Biochemist: How does this 65-residue minibinder sit on its target, a helix-turn-helix DNA binding domain protein?

The target sequence is MVMNMVGIKSEPGPTAVAVAAAVKWHRERIGWGYARLSRELTKVGRDIPPLGLGRIESGTRRVDVDDLTALAFVFEVSPISLLMPQVSDGREPAALTGPPPLPGEHVWLWLNGSYPLTGSVLSFYNHALPPWERDSLEETLGAVRKKEALP

The starting binder is HHLSKKERKEATLRRLRQLYRDLMSQLKQAKAAFKAQGTVENNIQVIRTQRAAAVTAEEIEIAKQ

The two are predicted to dock like this:
Amino acid sequence: MVMNMVGIKSEPGPTAVAVAAAVKWHRERIGWGYARLSRELTKVGRDIPPLGLGRIESGTRRVDVDDLTALAFVFEVSPISLLMPQVSDGREPAALTGPPPLPGEHVWLWLNGSYPLTGSVLSFYNHALPPWERDSLEETLGAVRKKEALP
Amino acid sequence: HHLSKKERKEATLRRLRQLYRDLMSQLKQAKAAFKAQGTVENNIQVIRTQRAAAVTAEEIEIAKQ
Repeated sequence: MVMNMVGIKSEPGPTAVAVAAAVKWHRERIGWGYARLSRELTKVGRDIPPLGLGRIESGTRRVDVDDLTALAFVFEVSPISLLMPQVSDGREPAALTGPPPLPGEHVWLWLNGSYPLTGSVLSFYNHALPPWERDSLEETLGAVRKKEALP
Repeated sequence: HHLSKKERKEATLRRLRQLYRDLMSQLKQAKAAFKAQGTVENNIQVIRTQRAAAVTAEEIEIAKQ
């Protein structure tokens, strides 16, 4: 189909699909209806009406980044738990917007900042970690390298 | 400067492999400390040591080329 339709911004990517499924799964795991989840979100300062939660789960309303962290907090999971596609085995392909489908275990390590999907391990840690973790890495490597460089 | 390219590569690999062994020993100690006392600080030390080991492992693979 030729992309010539003004007003079509984007379709939901696989990340949005994964998050919608995760929100539904966690709400049902806890045994909450939309009204209850809406009240718990209001308590933490993120108002999403029950109708909006239904639209999030059906994919007709996107989860923005503030929704994501509030939902994760209320569900007592991490934001990357909500981003991670539901796979039952770490060897199954997990799909997110951007990379090709890759084994779920690799996607998980990437999401949680433990290891790159591609490229240099050192470069990944130097750019993906917060400053104090980057500083710690440099200190650790510097201390070990200095010990081995001495005559 | 009388070391050949081959000799420099071999010296680099010996150094990197020793660094890796040292880091794996530190990791073992960090894991034992975390197991004995499950504090956030002890867990952070495990994580930081794992990252340093991963970087050194990558350096070894590059040096083999």

Structural biologist: Its second helix makes most of the contact. Binder Val55 rests against target Leu122, Tyr125, Leu137 and Leu141. On either side, binder Arg48 and Arg51 form salt bridges with target Glu133, and binder Glu59 with target Arg145. The first helix lies across target Val144 and Glu148. These structures and all effects on binding are computed, so take them as plausible estimates rather than measurements.

Biochemist: What does p.Arg51Lys do to the binder?

Structural biologist: The predicted effect is negative, so the starting design remains the parent, the best so far. Arg51 lies against target Tyr125 and Leu129 while pairing with Glu133. Lysine keeps the charge, but this mutant cannot be placed reliably, so I can only infer that arginine's reach or flat guanidinium group matters.

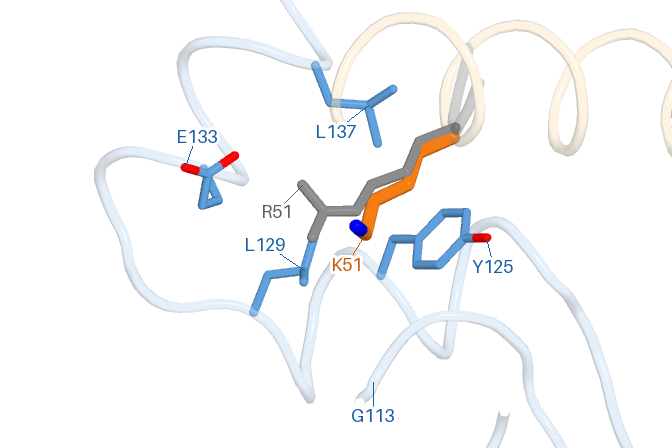
The p.Arg51Lys site with target Tyr125, Leu129 and Glu133, showing the old side chain in gray, the new in orange and target residues in blue. Only one of the repeated predictions is pictured each time, with dashes for its possible hydrogen bonds; the description keeps to bonds found in a majority of the models.

Biochemist: And p.Ala54Asn, a turn further along?

Structural biologist: That is predicted to strengthen binding, and the mutant becomes the parent. Alanine only grazes target Tyr115, Val121 and Tyr125. The longer asparagine settles against Tyr115 and hydrogen bonds to Tyr125, its amide suiting tyrosine's polar hydroxyl. A close approach of like charges, binder Asp22 and target Glu148, also disappears.

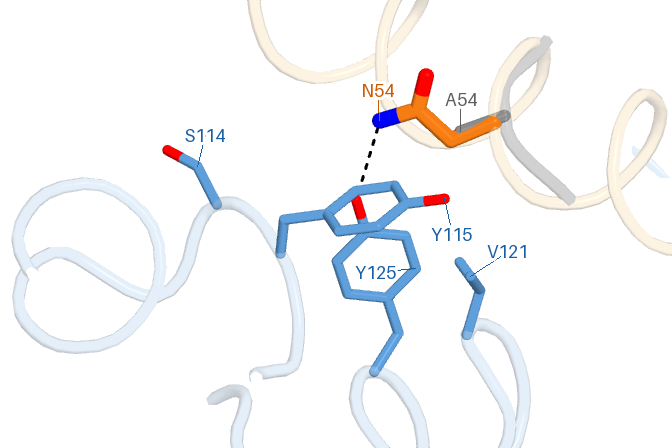
The p.Ala54Asn site with target Tyr115, Val121 and Tyr125.

Biochemist: What about p.Ala11Glu + p.Asn54Ala?

Structural biologist: Predicted affinity is lower, and the parent stays. Binder position 11, in the first helix, has no lasting target contact with either side chain. Ala54 gives up the hydrogen bond to target Tyr125, the likelier cause, although binder Arg15 also loses touch with target Glu148.

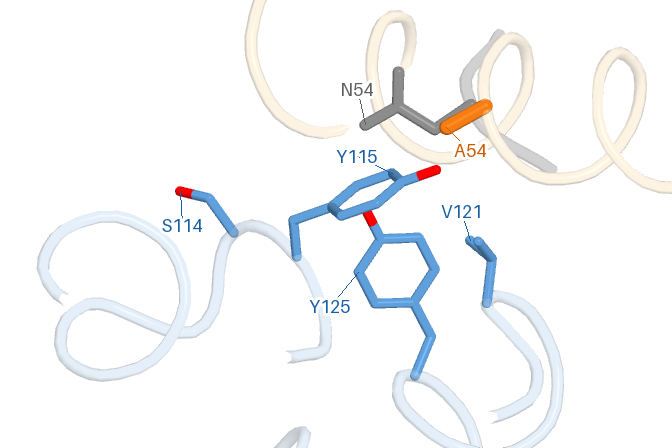
The p.Asn54Ala site with target Tyr115, Val121 and Tyr125.

Biochemist: How does p.Leu19Gln + p.Glu58Asp fare?

Structural biologist: The pair is predicted to be advantageous, and both carry forward. In the first helix, Gln19 leans on target Val144 as leucine does. In the second, the shorter Asp58 still touches target Val121 and hydrogen bonds to its backbone, but loses glutamate's bonds to Ser120 and the Leu122 backbone. These contacts don't explain the gain, and neither mutation can be credited alone.

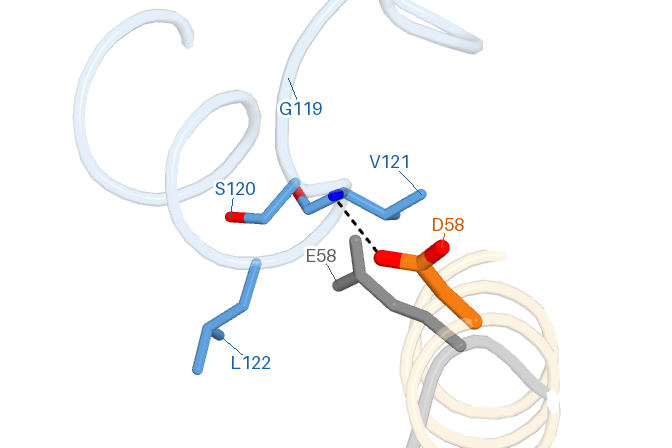
The p.Glu58Asp site with target Ser120, Val121 and Leu122.

Biochemist: What happens with p.Asp22Gln + p.Arg51Pro?

Structural biologist: It is predicted to be severely damaging, and neither is kept. In the parent, first-helix Asp22 pairs with target Lys147, and Arg51 with target Glu133. Both binder charges go, and proline probably disrupts the second helix. With no trustworthy placement for the mutant, those reasons remain inferences.

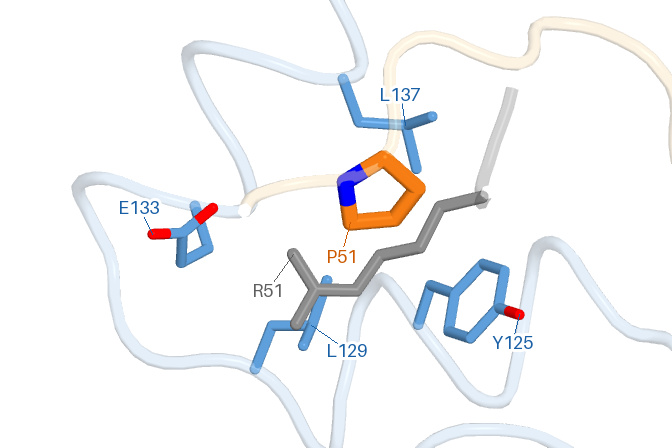
The p.Arg51Pro site, with the mutant laid onto the parent's pose, beside target Tyr125, Leu129 and Glu133.

Biochemist: And p.Arg48Leu?

Structural biologist: Predicted affinity is much lower, so arginine stays. Leucine still touches target Ser136 but cannot form the salt bridge to Glu133. Further along the second helix, binder Ala52 loses target Thr140 and binder Val55 loses target Leu137, suggesting that the bridge helps seat the helix.

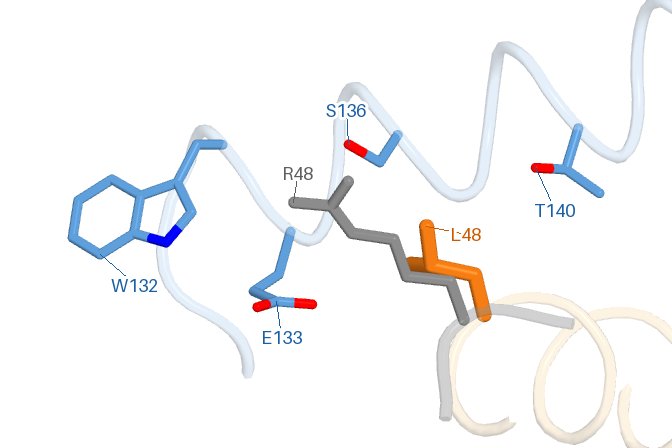
The p.Arg48Leu site with target Glu133, Ser136 and Thr140.

Biochemist: What does p.Asn54Ala do by itself?

Structural biologist: It is predicted to weaken binding greatly, and the parent is retained. Contact with target Tyr115 and the hydrogen bond to Tyr125 vanish, leaving a methyl group that just brushes Val121 and Tyr125. This mutant isolates the asparagine's contribution.

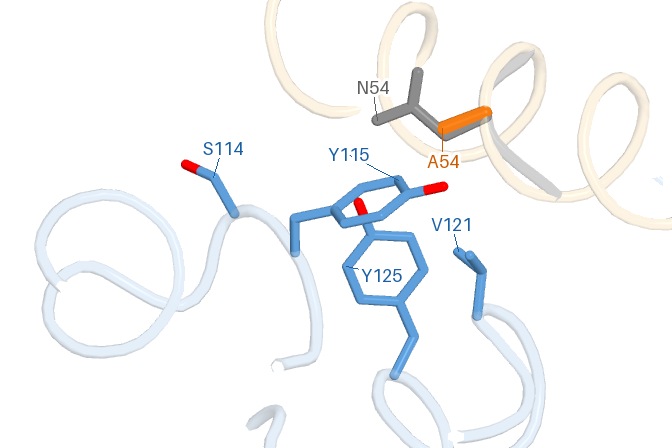
The p.Asn54Ala site with target Tyr115, Val121 and Tyr125.

Biochemist: How about p.Gln18Asn + p.Ile44Leu?

Structural biologist: The predicted effect is positive, making this the new parent. In the first helix, Asn18 keeps glutamine's contact with target Glu148 and adds a hydrogen bond to it. In the second, Leu44 skims target Glu133, whereas isoleucine has no consistent contact. The hydrogen bond is a plausible cause, but the two effects cannot be separated.

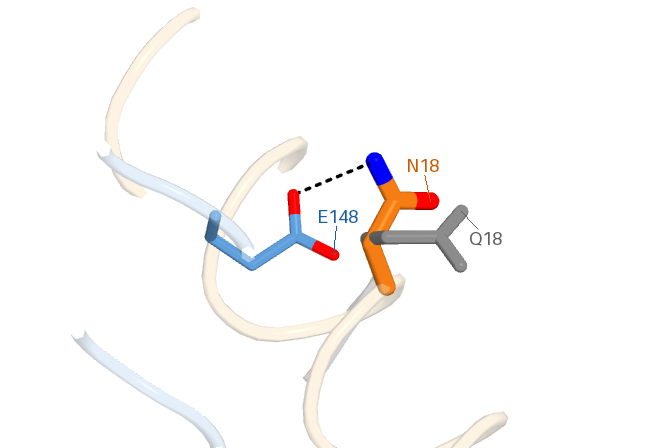
The p.Gln18Asn site with target Glu148.

Biochemist: And p.Ala52Tyr + p.Asn54Arg?

Structural biologist: Together they are predicted to be very damaging, so both are dropped. In the parent, Ala52 nestles against target Thr140 and Leu141, and Asn54 hydrogen bonds to target Tyr125. Two bulky replacements may crowd the second helix off that surface, though the mutant's position is too uncertain to tell.

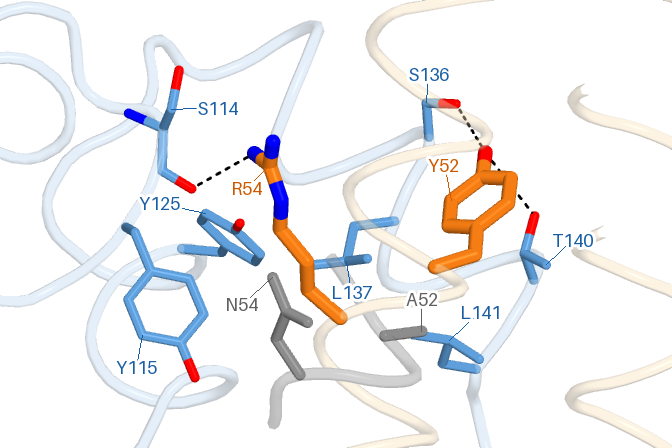
The p.Ala52Tyr + p.Asn54Arg sites with target Tyr115, Tyr125, Thr140 and Leu141.

Biochemist: What comes of p.His2Lys + p.Asp22Glu?

Structural biologist: They are predicted to be tolerated, without a clear gain, so the parent stands. Binder position 2 is in a loop and makes no persistent target contact either way. Glu22 preserves the salt bridge to target Lys147 and also rests against it, so either acid seems adequate.

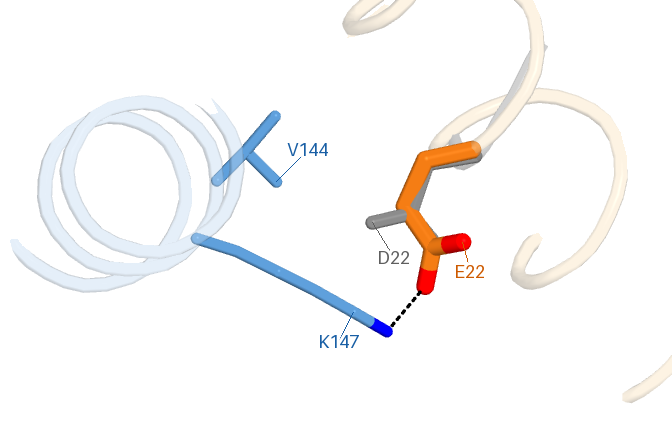
The p.Asp22Glu site with target Val144 and Lys147.

Biochemist: What does p.Ala11Glu + p.Asn54Ala do on this parent?

Structural biologist: It is again predicted to weaken binding and is set aside. Position 11 still has no regular partner, and Ala54 loses target Tyr115 and the hydrogen bond to Tyr125. Binder Val55 picks up target Val121, apparently too little to compensate.

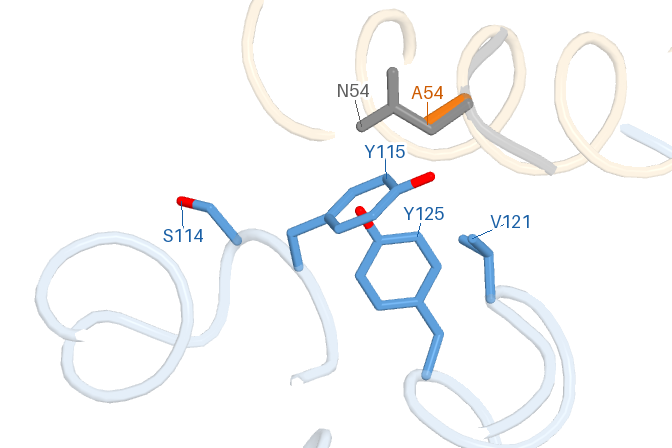
The p.Asn54Ala site with target Tyr115, Val121 and Tyr125.

Biochemist: And p.Arg51His?

Structural biologist: Predicted affinity is lower, so Arg51 remains. Histidine still lies against target Tyr125 and Leu129 but, shorter and mostly neutral, makes no salt bridge to Glu133. That loss seems to outweigh new packing of binder Arg48 against target Glu133 and binder Asn54 against target Tyr125. Taken with the lysine mutant, this suggests both charge and shape matter.

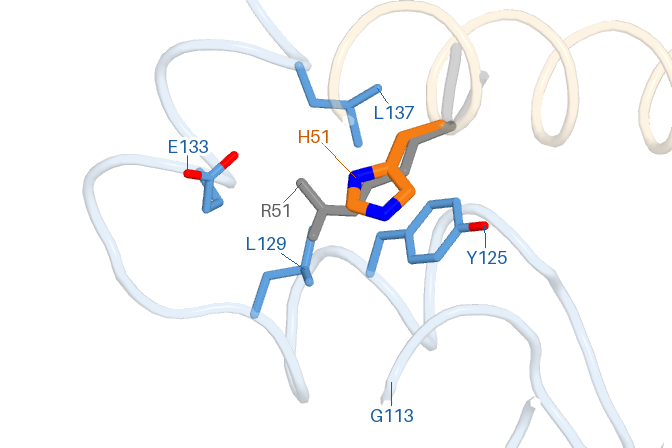
The p.Arg51His site with target Tyr125, Leu129 and Glu133.

Biochemist: How does p.Asn54Thr + p.Glu59Asp compare?

Structural biologist: Its predicted effect is negative, and neither carries forward. Thr54 touches target Tyr115 and Val121 but lacks the hydrogen bond to Tyr125. Asp59 loses the salt bridge to target Arg145, presumably because it is one carbon shorter. Either loss could be responsible.

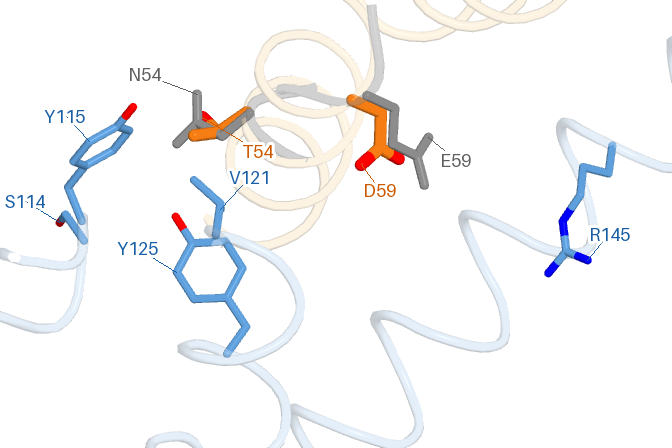
The p.Asn54Thr + p.Glu59Asp sites with target Tyr115, Val121, Tyr125 and Arg145.

Biochemist: What about p.Asp22Glu + p.Gln26Asn?

Structural biologist: Predicted affinity is essentially unchanged, and the parent stays. Glu22 holds the bridge to target Lys147 and lies against it and Val144. A turn along the first helix, Asn26 gives up glutamine's faint contact with target Val144.

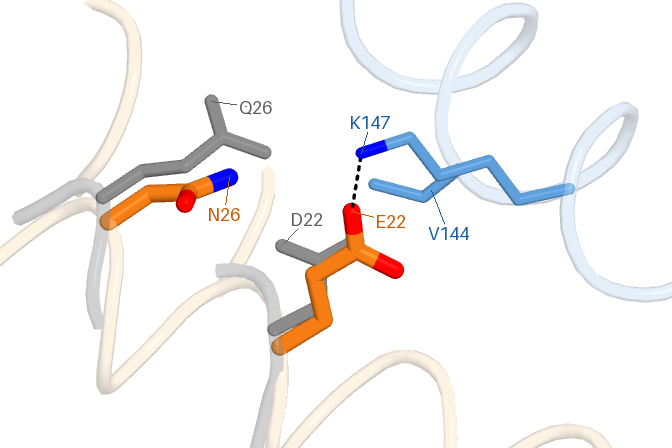
The p.Asp22Glu + p.Gln26Asn sites with target Val144 and Lys147.

Biochemist: And p.Thr56Val?

Structural biologist: This mutation is predicted to be advantageous and joins the parent. Both side chains only brush target Leu141, so that contact explains little. Swapping a hydroxyl for a methyl may suit the nonpolar neighbor or settle the second helix, where binder Asn54 now also packs against target Tyr125.

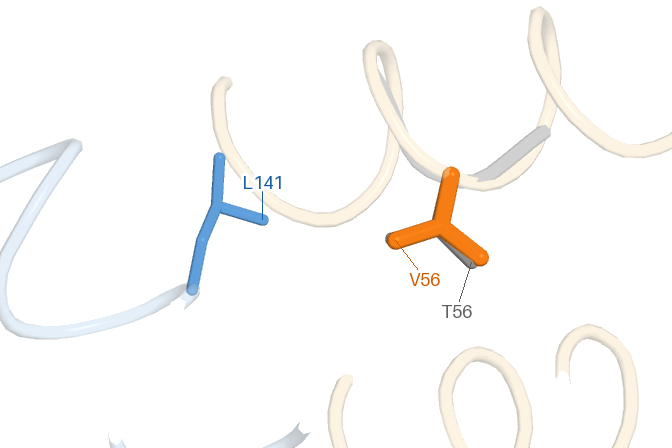
The p.Thr56Val site with target Leu141.

Biochemist: What does p.Gln19Glu + p.Arg48Phe do?

Structural biologist: The predicted effect is strongly negative, and neither is kept. Glu19 retains contact with target Val144, Arg145 and Glu148, adding a salt bridge to Arg145. Phe48 touches target Ser136 but forfeits the bridge to Glu133, echoing the leucine mutant. Binder Asp22 also comes near the like-charged target Glu148, while binder Arg15 leaves it, so the blame may be shared.

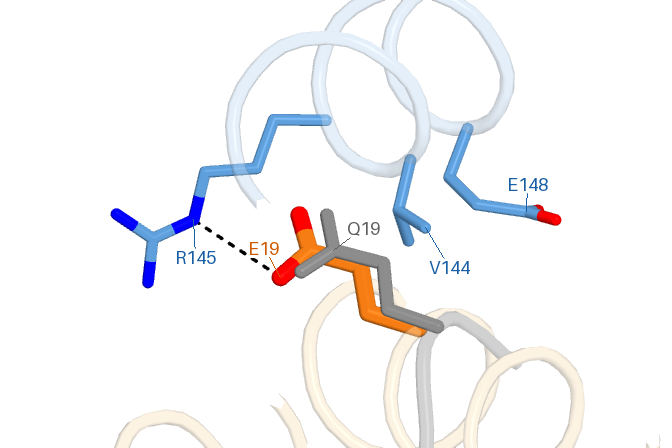
The p.Gln19Glu site with target Val144, Arg145 and Glu148.

Biochemist: Which design ranks highest overall?

Structural biologist: The one carrying p.Gln18Asn + p.Leu19Gln + p.Ile44Leu + p.Ala54Asn + p.Thr56Val + p.Glu58Asp. Its predicted affinity is far higher than the starting design's, and its interface is modelled with confidence.

Its sequence is HHLSKKERKEATLRRLRNQYRDLMSQLKQAKAAFKAQGTVENNLQVIRTQRAANVVADEIEIAKQ

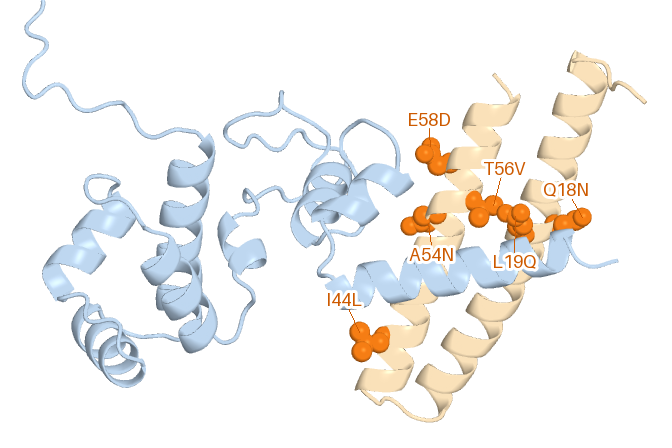
The whole final complex, with the target pale blue, the binder pale orange and side chains that differ from the start as orange spheres.

Biochemist: So what does this target want from a binder?

Structural biologist: The predictions favor a compact nonpolar center, with binder Ala52 against target Thr140 and Leu141, Val55 in the target's leucine-rich patch, and Val56 alongside. Around it, they favor binder arginines at 48 and 51 for target Glu133, and asparagine at 54 for target Tyr115 and Tyr125. The best design also sets binder Asp58 against the backbone of target Val121, and binder Glu59 against target Arg145.

On the binder's first helix, they favor either acid at 22 for target Lys147, and neutral amides at 18 and 19 near target Glu148 and Val144, though support for these, as for 58 and 59, comes from paired mutations. They argue against replacing either arginine or losing the hydrogen bond at 54 and, less certainly, against bulk at 52, a shorter acid at 59 or extra negative charge near target Glu148.